The target is a HEPN domain-containing protein from Candidatus Peregrinibacteria.

Target sequence: MTEDDVIRHWRMRAEESLQVAKLTHEDGHYAHALFNCHLAVEKALKAQYMDERREEAPPVHDLFLIAKSLRRQWTKVEEEQLGYLTQYAVAARYDDPDWAKAEATEENSARWIAATQDFLSFLLP

Starting binder sequence: QRRRWDARAFLEPLGEAVREDPGLAKLVPLSLRNTLREARRERNGDDDDGDSELDREIDRVLAGGEPEALVPRVEKLIPRVAEVLA

Structure prediction before any mutation:
């Protein structure tokens, strides 16, 4: 399997995570939707990292760190969005599950699915 | 065979980014803390819950004041975290 095949698979898996976010949102599972938004963006960022560096993706889940390692420049809004998705994923698993539960609303889930769609639209060819 | 990622090269751009945009001094320490703690859990399991002096220094920076005043402290954290991740 070539490096380009690996990159293509990561890009496909990023799109799949966005679809899972949409499906879980439609089913009322807003926490799952937010987790999958994080996964979709993470996979798209890692695919870009591998494309630019021709090396293994870093074993890092922080979207801001991966994004800053890429050649692309980011707006302040995009940086804040990457930080939020990471904060949600970290808080839910480790630091503040009550805050994460409170954030898992229909409105917030819909907002972050839209933001994730925007990220993928320019990260994926 | 794919090349292994390089933790120092991966984190190196953050130092310049924080110098150019001090507002990032509020985001970078959080990212470093989360990444460091995840890396330690993968190596040592749940017994390593982040009680090192590096973790405490990151927490002090997170509790700190103005972004511009934090920049040199954040810059010093980056190579220390990269060394742990390597």
């Amino acid at each position: 399997m070539t490096e380009d095949d690996v990159i293509r698979h990561w890009r496909m898996r990023a799109e799949e995570s966005l679809q899972v976010a949409k499906l879980t949102h439609e089913d009322g599972h807003y926490a799952h939707a937010l987790f999958n938004c994080h996964l979709a963006v993470e996979k798209a960022l890692k695919a870009q990292y591998m494309d630019e560096r021709r090396e293994e993706a870093p074993p890092v889940h922080d979207l801001f760190l991966i994004a800053k390692s890429l050649r692309r420049q980011w707006t302040k809004v995009e940086e804040e969005q990457l930080g939020y998705l990471t904060q949600y994923a970290v808080a839910a698993r480790y630091d503040d599950p009550d805050w994460a539960k409170a954030e898992a609303t229909e409105e917030n889930s819909a907002r972050w699915i839209a933001a994730t769609q925007d990220f993928l639209s320019f990260l994926l060819p | 065979q794919r090349r292994r990622w390089d933790a120092r090269a991966f984190l190196e751009p953050l130092g310049e980014a924080v110098r150019e945009d001090p507002g990032l001094a509020k985001l970078v320490p959080l990212s470093l803390r989360n990444t460091l703690r995840e890396a330690r859990r993968e190596r040592n399991g749940d017994d390593d819950d982040g009680d090192s002096e590096l973790d405490r220094e990151i927490d002090r920076v997170l509790a700190g004041g103005e972004p511009e005043a934090l920049v040199p402290r954040v810059e010093k954290l980056i190579p220390r975290v990269a060394e742990v991740l390597a």

All structures and binding outcomes here are computed predictions, not measurements.

The first mutant carries W5F, L24T and L27R. In the starting binder, W5 rests on target P58 and P59, L24 lies against target F64, and L27 has no steady partner. This variant is predicted to engage the target more strongly than the start does, and becomes the parent. F5 keeps both prolines, T24 only grazes the target, and R27 takes over on target F64, perhaps using its long aliphatic stem. No substitution can be credited alone.

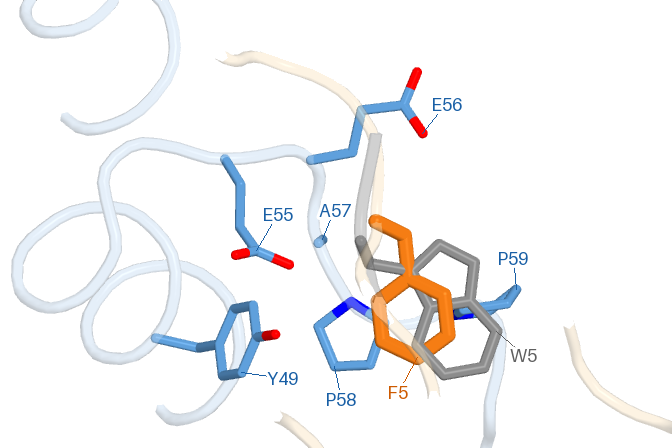
W5F near target P58 and P59, with the old side chain gray, the new one orange and target residues blue. Each close-up shows one of several predicted models, with close polar atoms joined by dashes; a bond that most other predictions lack is treated as absent in the text.

A9R and T24M change an alanine with a backbone hydrogen bond to target R53 and a threonine grazing target F64, K76 and E79. Predicted binding moves in neither direction, so the parent stays. R9 adds a salt bridge to target E55, and M24 lies on target F64 and K68. Lost contacts at binder L11 and N34 may offset these gains.

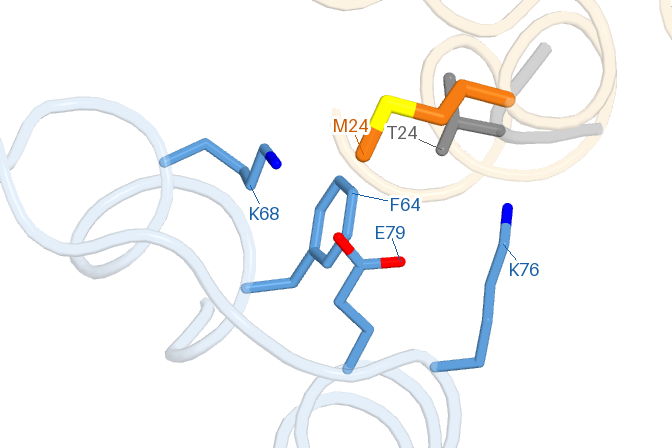
T24M near target F64, K68, K76 and E79.

D6S and R27L replace an aspartate with a backbone hydrogen bond to target E55 and the arginine on target F64. Modeling suggests that the binder loses much of its affinity, and the mutant is dropped. L27 still meets target F64, but S6 has no steady contact and binder P13 leaves target S69. The aspartate may help shape the loop leading into helix 1.

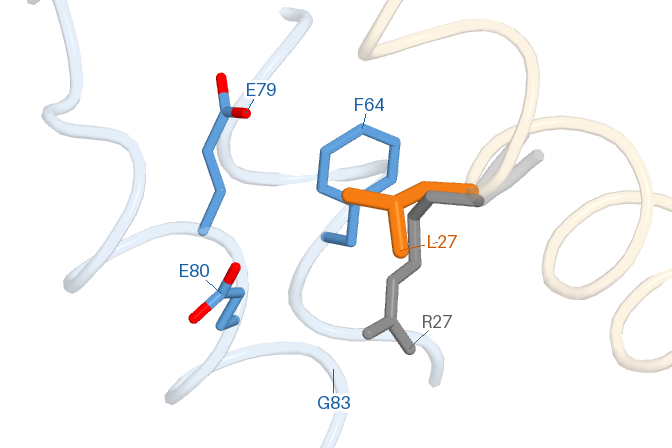
R27L near target F64, E79, E80 and G83.

Next come R2L and N34Q. Binder R2 skims target E3, R54 and E55, while N34 hydrogen-bonds to target D62 and touches V90. Introducing both gives tighter predicted binding and a new parent. L2 settles against target E3, M50, R54, E55 and E56, and Q34 keeps only target V90. Closer loop packing plausibly outweighs the lost hydrogen bond, though neither substitution is isolated.

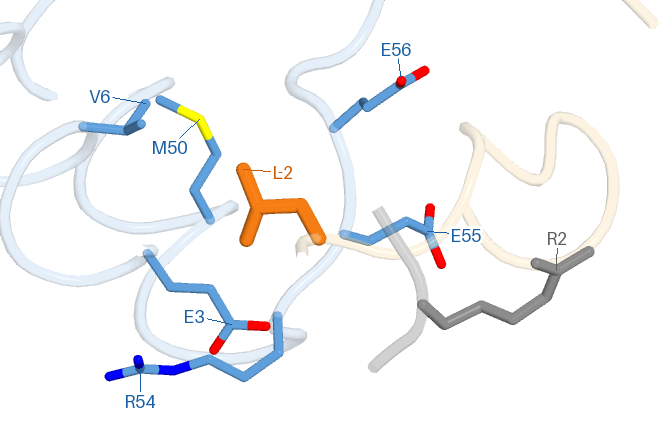
R2L near target E3, M50 and R54 to E56, with the old binder laid onto the new pose.

L2I, F10L and E38L alter that leucine, a helix 1 ring seated among target Y49, P58, V60, L65, I66 and S69, and a glutamate brushing target H61 and V90. The modeled variant engages less strongly than the parent and is set aside. I2 and L38 both pack against the target, but L10 no longer reaches target V60, I66 or S69, suggesting an underfilled pocket.

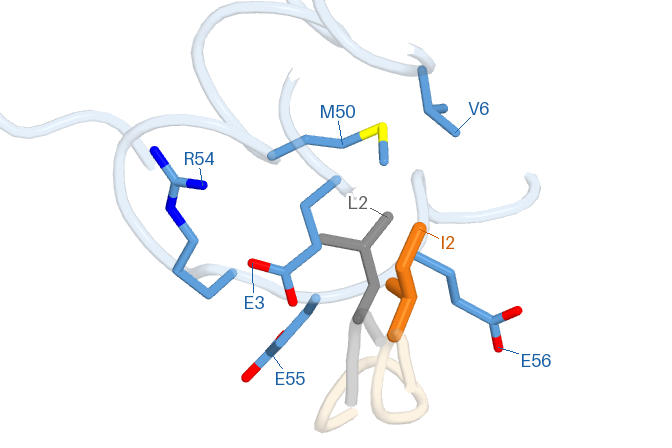
L2I near target E3, V6, M50, E55 and E56.

L2R and T24I replace the loop leucine lying on target M50 and its neighbors, and the threonine skimming target K76 and E79. The predicted direction for binding is downward, and the parent is kept. I24 gains target F64, while R2 packs only against target E3 and E55. Thinner loop packing may be responsible.

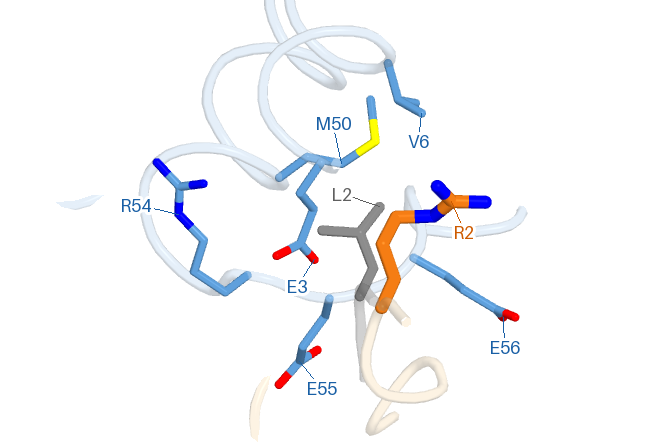
L2R near target E3, M50 and E55.

E16R changes a helix 1 residue with no steady target contact, and R27L again replaces the arginine on target F64. Modeling suggests that the binder retains its affinity, and the parent stands. R16 finds no partner, and L27 holds target F64. Leucine thus seems tolerated here, which points to D6S in the earlier loss, although the parents differ.

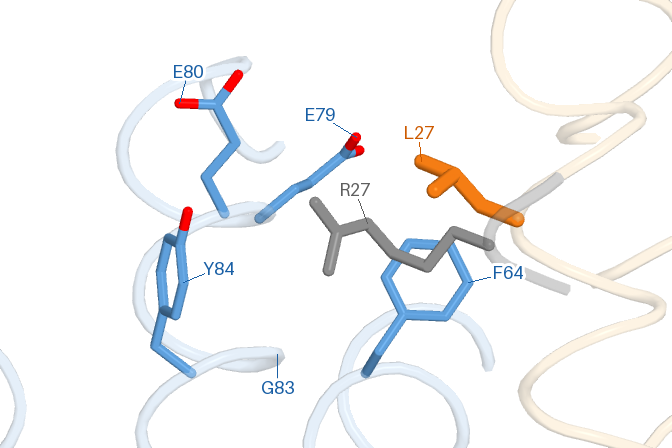
R27L near target F64, E79 and Y84.

Another mutant combines L14F, D21A and T35M. Binder L14 touches target L65 and K68, D21 forms a salt bridge with target K76, and T35 sits on target V60 and L65. With these introduced, expected binding is far looser, and none is kept. F14 retains its partners, but the salt bridge goes, M35 loses target L65, and binder S31 leaves target D62 and L65. Both lost charge pairing and added bulk could contribute.

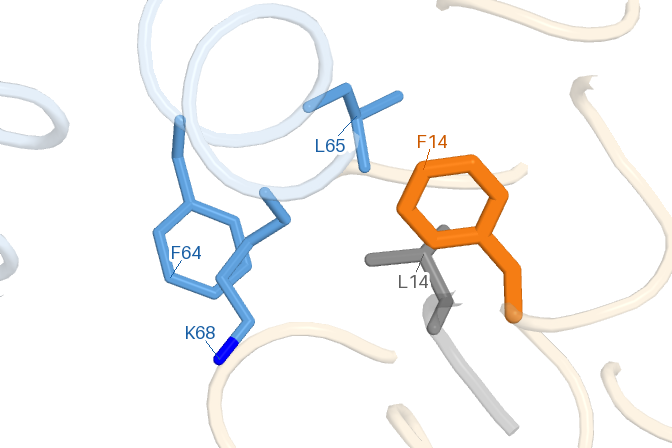
L14F near target F64, L65 and K68.

S31H, Q34F and S52D follow. Binder S31 hydrogen-bonds to target D62 and touches L65, Q34 meets target V90, and S52 has no steady contact. This variant is computed to engage far less strongly than the parent and is discarded. H31 keeps the hydrogen bond and F34 stays on target V90, yet binder F10 loses target Y49, V60 and I66. Larger side chains on helix 2 may lever it out of its pocket.

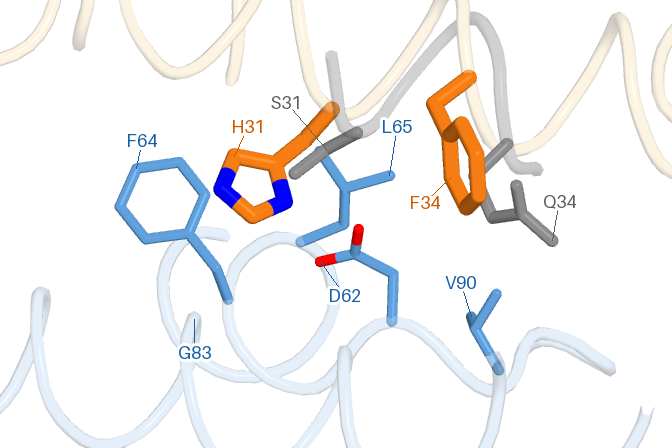
S31H and Q34F near target D62, F64, L65 and V90.

Q1F and R27Y put rings in place of a terminal glutamine grazing target M1 and E3 and the arginine on target F64. Predicted binding heads sharply downward, so the parent remains. F1 only skims target E3, and Y27 makes no steady contact. A rigid ring at position 27 may be unable to reach target F64 as arginine and leucine do.

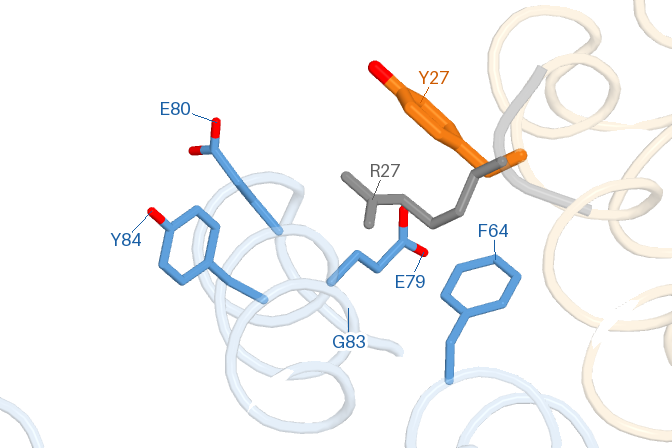
R27Y near target F64, E79 and Y84.

T24N and L85K change two light contacts, T24 with target K76 and E79, and helix 4's L85 with target V60. Modeling suggests a large loss of affinity, and neither substitution is carried forward. N24 meets target F64, K85 grazes target P59, and binder F5 and A9 lose backbone hydrogen bonds to the target. A charge at position 85 might disturb the binder's own packing, but the contacts leave the cause open.

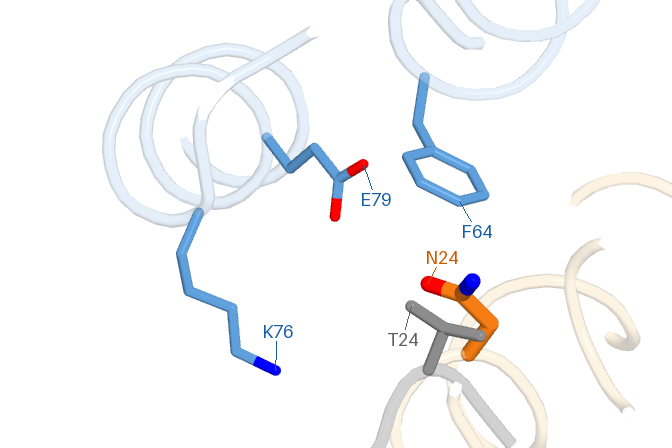
T24N near target F64, K76 and E79.

R4M and V28I alter a loop arginine brushing target E55 and E56 and a helix 2 valine on target F64. If we introduce them, we see steady predicted binding, and the parent is unchanged. M4 stays peripheral and I28 keeps target F64, so the interface probably changes little.

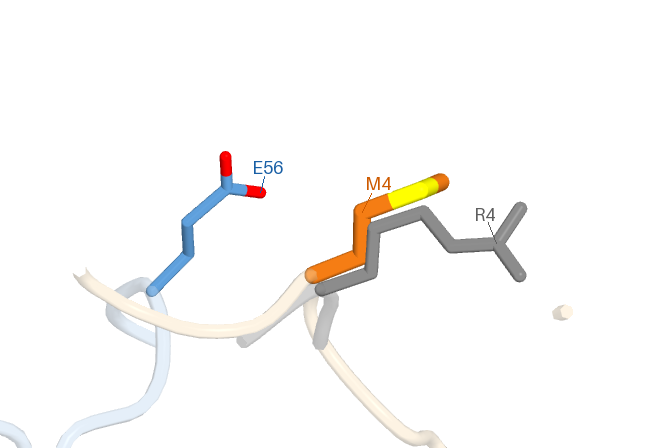
R4M near target E56.

L32K and L85Y replace leucines that respectively rest on target L65 and graze target V60. The variant is predicted to engage much less strongly than the parent and is dropped. The pose shifts: Y85 meets target W10, K32 has no steady partner, and binder S31 and T35 lose contacts. Lysine likely suits the nonpolar patch around target L65 poorly, though the tyrosine may also displace the binder.

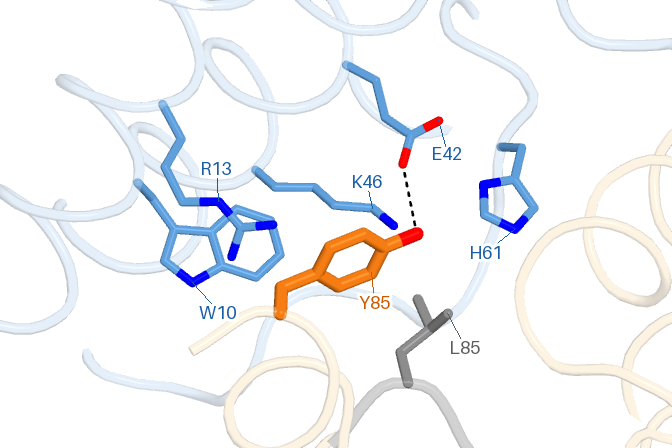
L85Y near target W10, R13 and H61, with the old binder laid onto the new pose.

F5K and S31H change the ring on target P58 and P59 and the serine on target D62 and L65. Computed binding turns steeply downward, and the parent stays. The mutant cannot be placed reliably on the target, so its contacts are unknown. Lysine lacks a flat face for the prolines, and histidine may crowd helix 2.

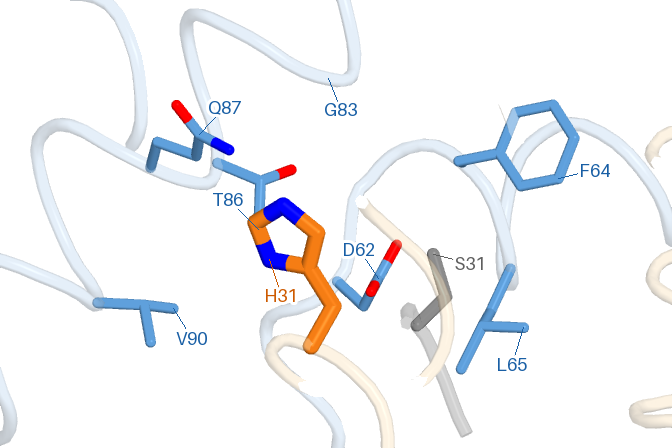
S31H near target D62, F64 and L65.

F5Y and L14V modify the same proline-facing ring and the leucine on target L65 and K68. Modeling suggests that affinity is retained, and the parent is kept. Y5 covers both prolines, while V14 keeps its partners and adds target S69. Backbone hydrogen bonds from binder positions 5 and 6 disappear, suggesting that they matter less than the packing.

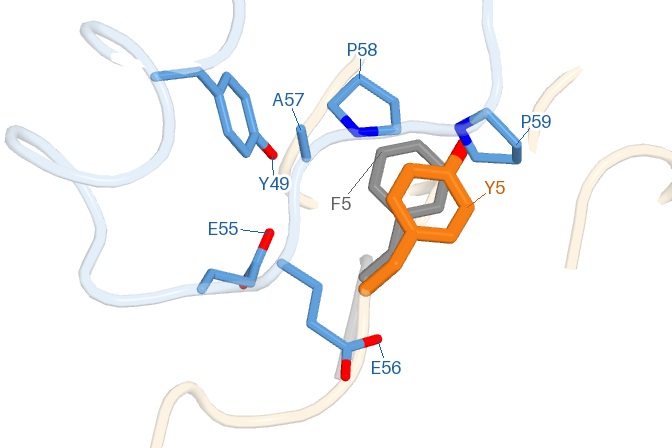
F5Y near target Y49, P58 and P59.

P29A and P72A remove prolines from binder helices 2 and 4, neither in steady contact with the target. Introducing them gives tighter predicted binding, and the mutant becomes the parent. The alanines also stay off the target, but binder E38 gains target Y94 and L85 settles on target V60, while L2 loses target M50 and E56. Alanine favors helices more than proline does, so the benefit may come through the fold.

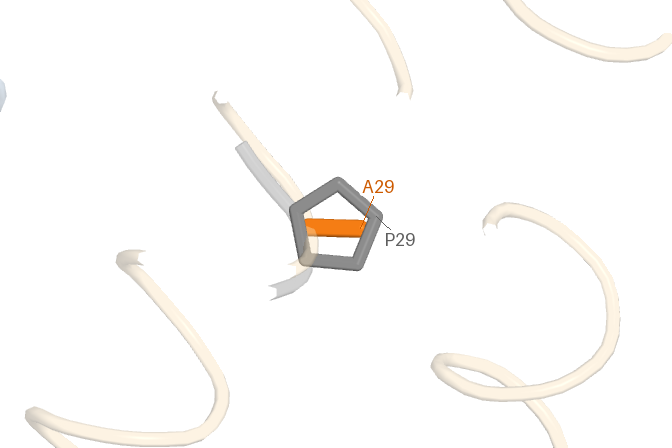
P29A, with no target residue close enough to draw.

This parent is the best design overall, with far better predicted binding than the start. It carries R2L, W5F, L24T, L27R, P29A, N34Q and P72A.

Final binder sequence: QLRRFDARAFLEPLGEAVREDPGTAKRVALSLRQTLREARRERNGDDDDGDSELDREIDRVLAGGEPEALVARVEKLIPRVAEVLA

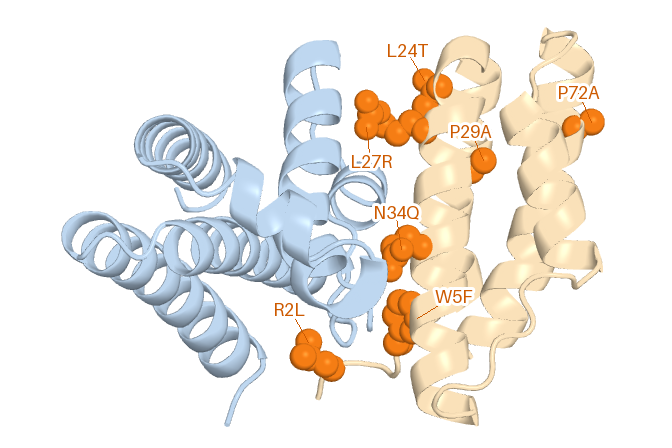
The final complex, with the target pale blue, the binder pale orange and side chains that differ from the start as orange spheres.

The predictions favor a largely nonpolar interface with polar anchors, though grouped substitutions make each preference an inference. In the binder's first loop, they favor leucine at 2, an aromatic ring at 5 over target P58 and P59, and aspartate at 6. Helix 1 does best with phenylalanine at 10, filling the pocket by target Y49 and I66, and an aliphatic residue at 14 against target L65 and K68. They also favor keeping binder D21 paired with target K76.

On helix 2, target F64 accepts arginine or leucine at 27 and valine or isoleucine at 28. A small hydrogen-bonding serine at 31 suits target D62, with binder L32 and T35 covering target L65. Alanine is preferred to proline at 29 and 72, taken together. The changes to avoid are those found in mutants with large predicted losses, notably lysine at 5, 32 or 85, tyrosine at 27 or 85, and bulky side chains at 14, 31 or 35.